Side-chain swaps in a minibinder against a bacterial ferredoxin-type protein

Target, a bacterial 4Fe-4S ferredoxin-type domain-containing protein: MGYHEWKSCIDACLQCAAVCNHCAASCTQEDDVNMMANCIALDMQCAAVCYTAAQLMSMGSDKAKAMCVICAELCEACGNECGKHDMKHCQECSQLCLACAQECRKMAA

Starting minibinder, 78 residues: SKLSKAEQIIVFEQIKNLIIPIILEYLEKAIKKGKSDEEVVKFFREAFKAIDEQFEKNKDSFDFSDIFKFFEKIVLSN

The site was a mostly helical surface between target N21 and L74. All structures and changes in binding were computed, and none was measured. Each round was compared with the reference, the best design so far. This was initially the starting sequence, which could not be placed reliably on the target.

Round 1 introduced D37M/F48M/F64M, and the predicted effect was negative. Methionine replaced an acid and an aromatic ring in the binder's second helix, and another ring in a loop. Neither design had a dependable pose, so contacts could not explain the result.

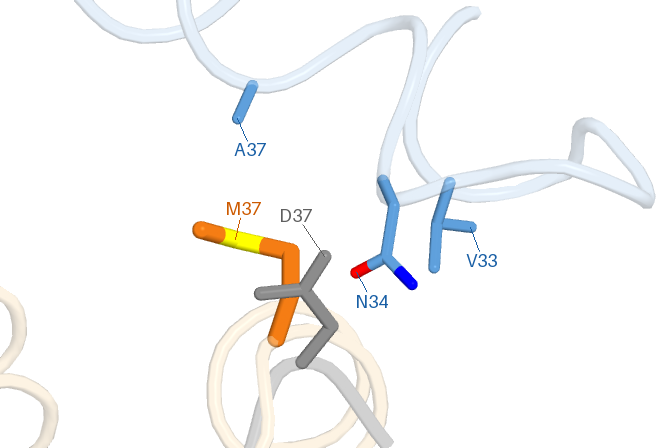
D37M near target V33, N34 and A37, with the old binder overlaid on the new pose (old side chain gray, new orange, target blue). Here and below, any dashes link polar atoms that lie close in one sampled model; only those that persist from model to model count as bonds in the text.

In round 2, V40A/F48I lowered predicted affinity. Both swaps shrank hydrophobic side chains in the second helix, and the binding mode remained undefined.

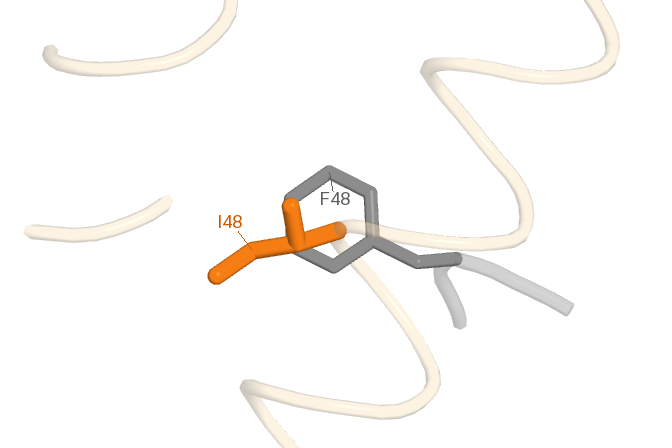
F48I, with no target residue close enough to draw.

The single swap I20Q in round 3 was predicted to bind far more tightly. A credible pose emerged, with the first-helix glutamine against target A48 and Y51. Its methylenes can cover nonpolar surface while its amide stays hydrated, which may suit this spot better than a branched hydrocarbon. The variant became the reference.

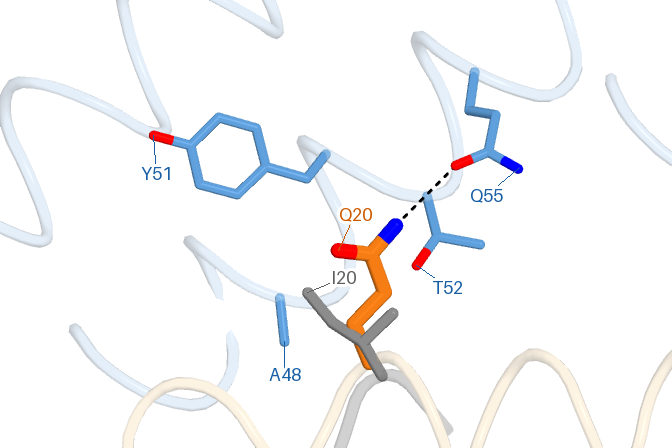
I20Q beside target A48, Y51, T52 and Q55.

Round 4, K16R/L24A/L27S/D52F, was predicted to destabilize the complex severely, and the pose was lost. Binder L27 had rested on target M67, while binder K16, L24 and D52 had made only glancing contacts. Shortening both leucines may have removed needed hydrophobic surface, although no swap was isolated.

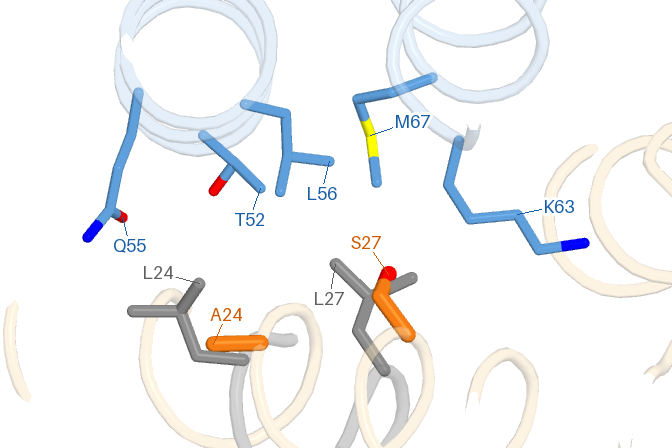
L27S and L24A with target T52, Q55, L56, K63 and M67.

For L24I/F48L/F62Y in round 5, predicted affinity was much lower, with no reliable placement. Binder F48 had lain against target Q45, V49, I70 and L74, and binder loop residue F62 against target V33, A37 and I40. A smaller leucine or an added hydroxyl could have fitted these largely nonpolar patches poorly.

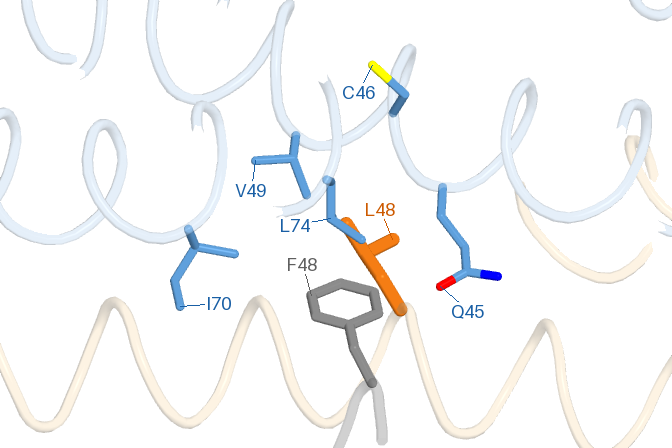
F48L overlaid on the earlier pose, near target Q45, V49, I70 and L74.

Round 6 combined F12Y/Q20M/P21L/I51L and was computed to be highly unfavorable. The pose dissolved, leaving the cause uncertain. The variant gave up the amide of binder Q20 and added a hydroxyl to binder F12, whose ring had touched nonpolar target A24, I40 and M44.

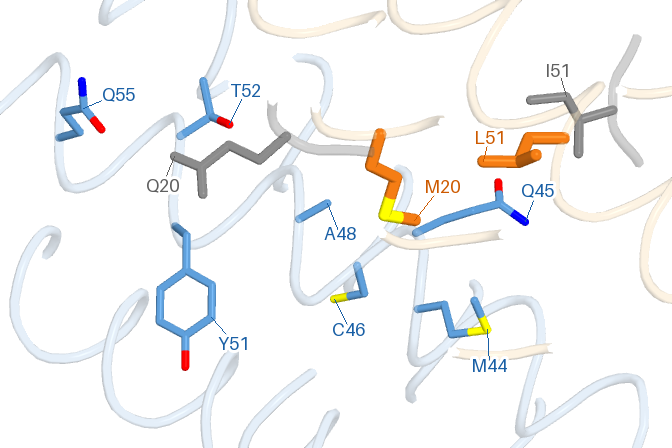
Q20M and I51L overlaid on the earlier pose, near target Q45, A48, Y51 and Q55.

With K35A/F44A/F48L in round 7, the predicted effect was strongly negative, and no dependable pose remained. Binder F44 had covered target M67 and I70, next to the patch under binder F48, so removing both rings probably weakened one shared hydrophobic contact. Binder K35 had hydrogen-bonded to target K63 through backbone, an interaction less dependent on its side chain.

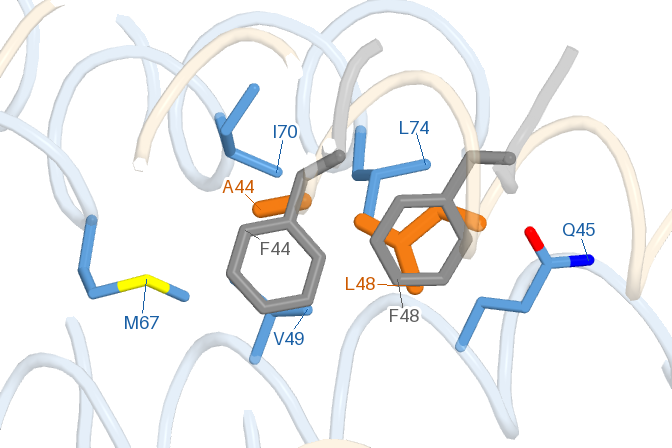
F48L and F44A overlaid on the earlier pose, near target V49, M67, I70 and L74.

Round 8 tested F12I/I19M, which was predicted to bind more tightly. In the first helix, I12 kept the ring's contacts with target I40 and M44 but not A24, while binder residue 19 moved from target M44 and A48 to Q45. Binder Q8 also reached target T28. The new aliphatic pair may have let the helix settle more closely, and both swaps entered the reference.

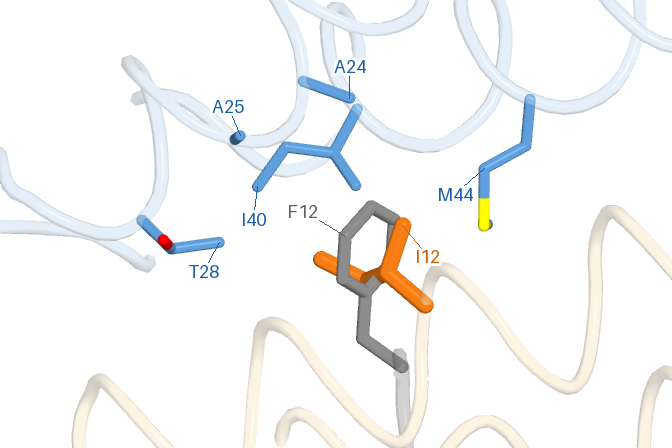
F12I among target A24, A25, T28, I40 and M44.

In round 9, Q20F/I31E/S77N was predicted to bind more weakly. Binder Q20 had touched target Y51 and hydrogen-bonded to target Q55, whereas phenylalanine met target A48 and V49 in a shifted pose. Binder residue 31 left target K63 and brought its new negative charge close to target D62, a possible repulsion. The binder gained contacts with target V33 and N34, but its I15 and L27 lost target M44 and M67.

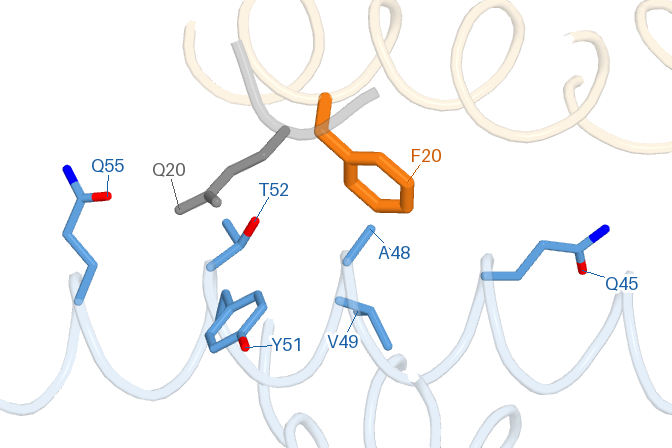
Q20F with target A48, V49, Y51 and Q55.

Round 10, Q20S/F55K/F62K, gave far lower predicted affinity and no trustworthy pose. Serine was probably too short to reproduce the glutamine's contacts. The lysines also put charges where binder F55 had covered target A37, N38 and A41, and binder F62 had covered target V33 and I40.

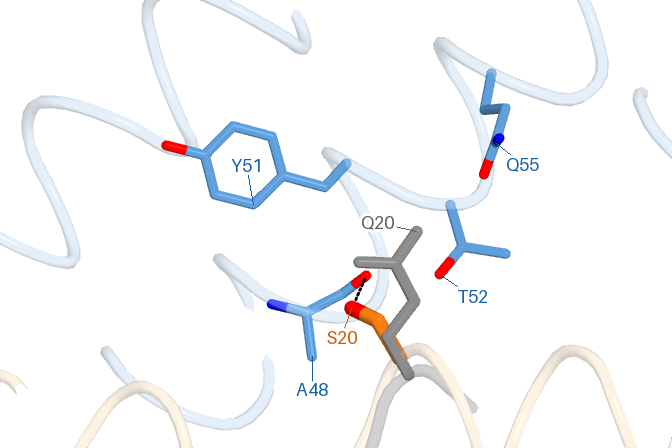
Q20S near target A48, Y51, T52 and Q55.

I10K/Q14E/P21S, in round 11, was predicted to stabilize the complex. None of these first-helix positions touched the target consistently, before or after. Replacing proline and adding a potential salt bridge between binder K10 and E14 may have steadied the helix. Binder K5, I12 and K16 gained contacts with target Q29, T28 and M44, respectively, while binder Q20 lost its hydrogen bond to target Q55, suggesting that bond was dispensable. This design became the reference.

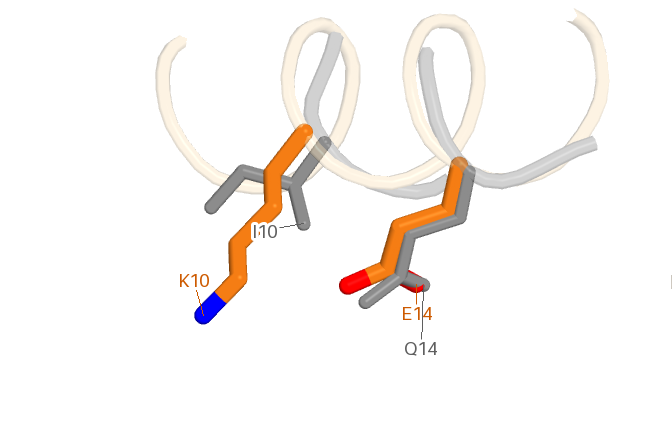
Q14E and I10K, with no target residue close enough to draw.

Round 12 introduced V11Q/S61N, and predicted affinity was essentially unchanged. Neither position engaged the target steadily in either design, and the reference stayed.

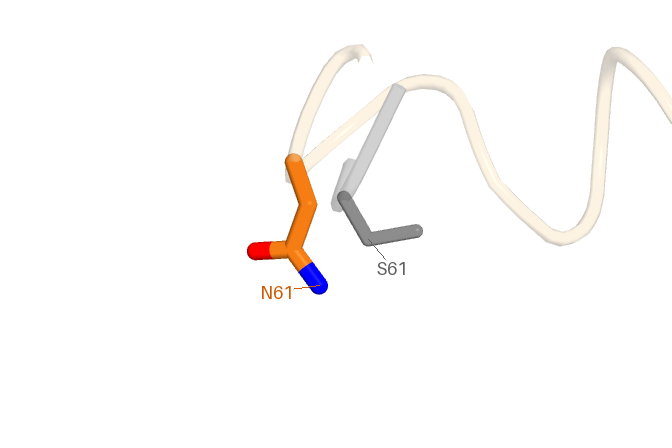
S61N, with no target residue within drawing range.

I51L alone, in round 13, was computed to be about neutral. Both isomers lay against target Q45 from the second helix, suggesting that branching mattered little there. Binder M19, F55 and F64 gained contacts, but the swap was not retained.

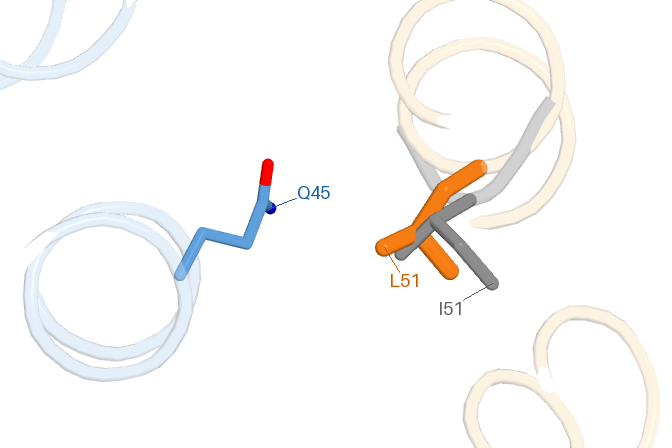
I51L beside target Q45.

For round 14, I31E/F68Y, the predicted effect was negligible, and the reference was kept. Binder residue 31 lost its contact with target K63, and binder residue 68 stayed off the interface. The glutamate did not approach target D62 this time, so it was unlikely to explain round 9 by itself.

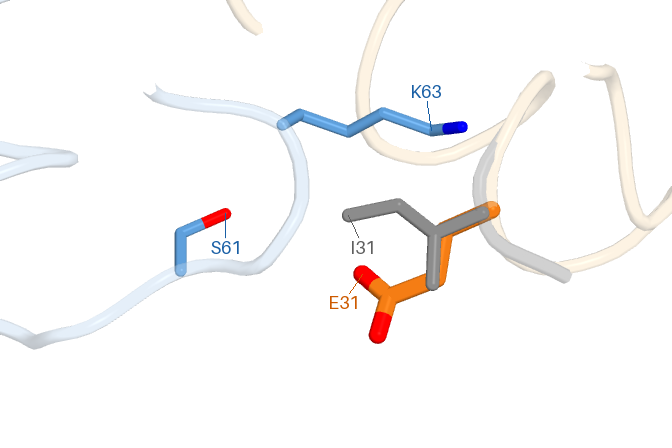
I31E near target S61 and K63.

Round 15 brought together K16R/L18G/F44L/I51L and was computed to be favorable. Binder K16 had touched target M44 and A48, whereas arginine reached target M44, A47 and Y51, perhaps helped by a flat guanidinium group that suits aromatic neighbors. Binder L44 preserved the contacts with target M67 and I70, and G18, like its predecessor, made no steady contact. Binder I23 gained target M67, and binder F55 gained target Q45. The gain could not be assigned to one swap, since I51L alone had been neutral and K16R had also appeared in round 4. All four were carried forward.

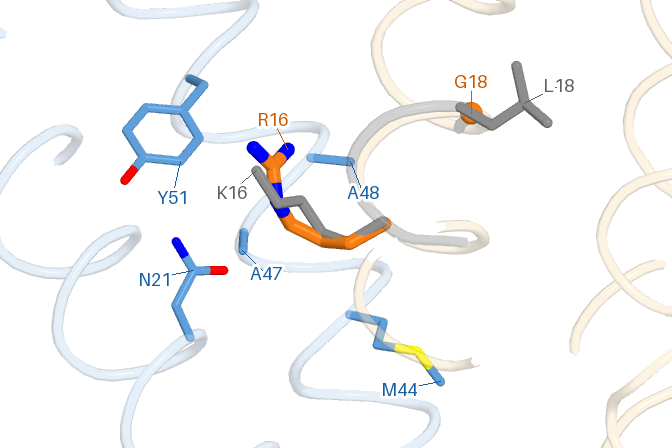
K16R and L18G with target N21, M44, A47, A48 and Y51.

In round 16, V11Q/F55N/F64P left predicted affinity about level. Binder N55 kept target A41 but lacked the ring's contacts with target M44 and Q45, and binder P64 lost marginal contacts. New interactions, including a hydrogen bond from binder Q8 to target Q29, may have offset these and other losses. The reference was unchanged.

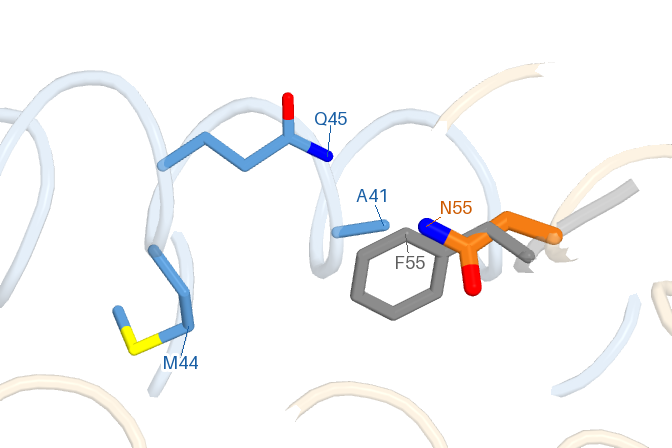
F55N beside target A41, M44 and Q45.

The best design was that of round 15, carrying I10K/F12I/Q14E/K16R/L18G/I19M/I20Q/P21S/F44L/I51L. It had a well-defined modelled interface and was predicted to bind far more tightly than the start.

Final sequence: SKLSKAEQIKVIEEIRNGMQSIILEYLEKAIKKGKSDEEVVKFLREAFKALDEQFEKNKDSFDFSDIFKFFEKIVLSN

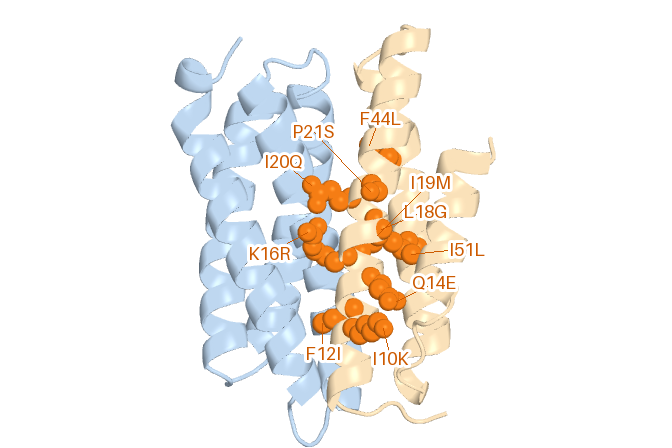
The final complex, with the target pale blue, the binder pale orange and side chains that differ from the start as orange spheres.

Overall, the predictions favored broad hydrophobic coverage with polar edges. Glutamine at binder position 20, against target A48 and Y51, was the only gain traced to a single swap, and every variant replacing it fared worse. Binder I12, I15 and M19 surrounded target M44 with aliphatic side chains, and the long R16 extended to target Y51. Binder L44 and F48 covered the patch formed by target V49, M67, I70 and L74, while binder F62 covered target V33, A37 and I40. At the edges, binder D37 and R45 formed salt bridges with target K63 and E73, and binder K5 hydrogen-bonded to the backbone of target T28 and E30.

The predictions argued against replacing binder F48 or F62, cutting binder residues 24, 27 or 44 down to alanine or serine, and placing lysine at binder position 55, where asparagine was tolerated. Because those swaps all came in groups, each warning remains tentative.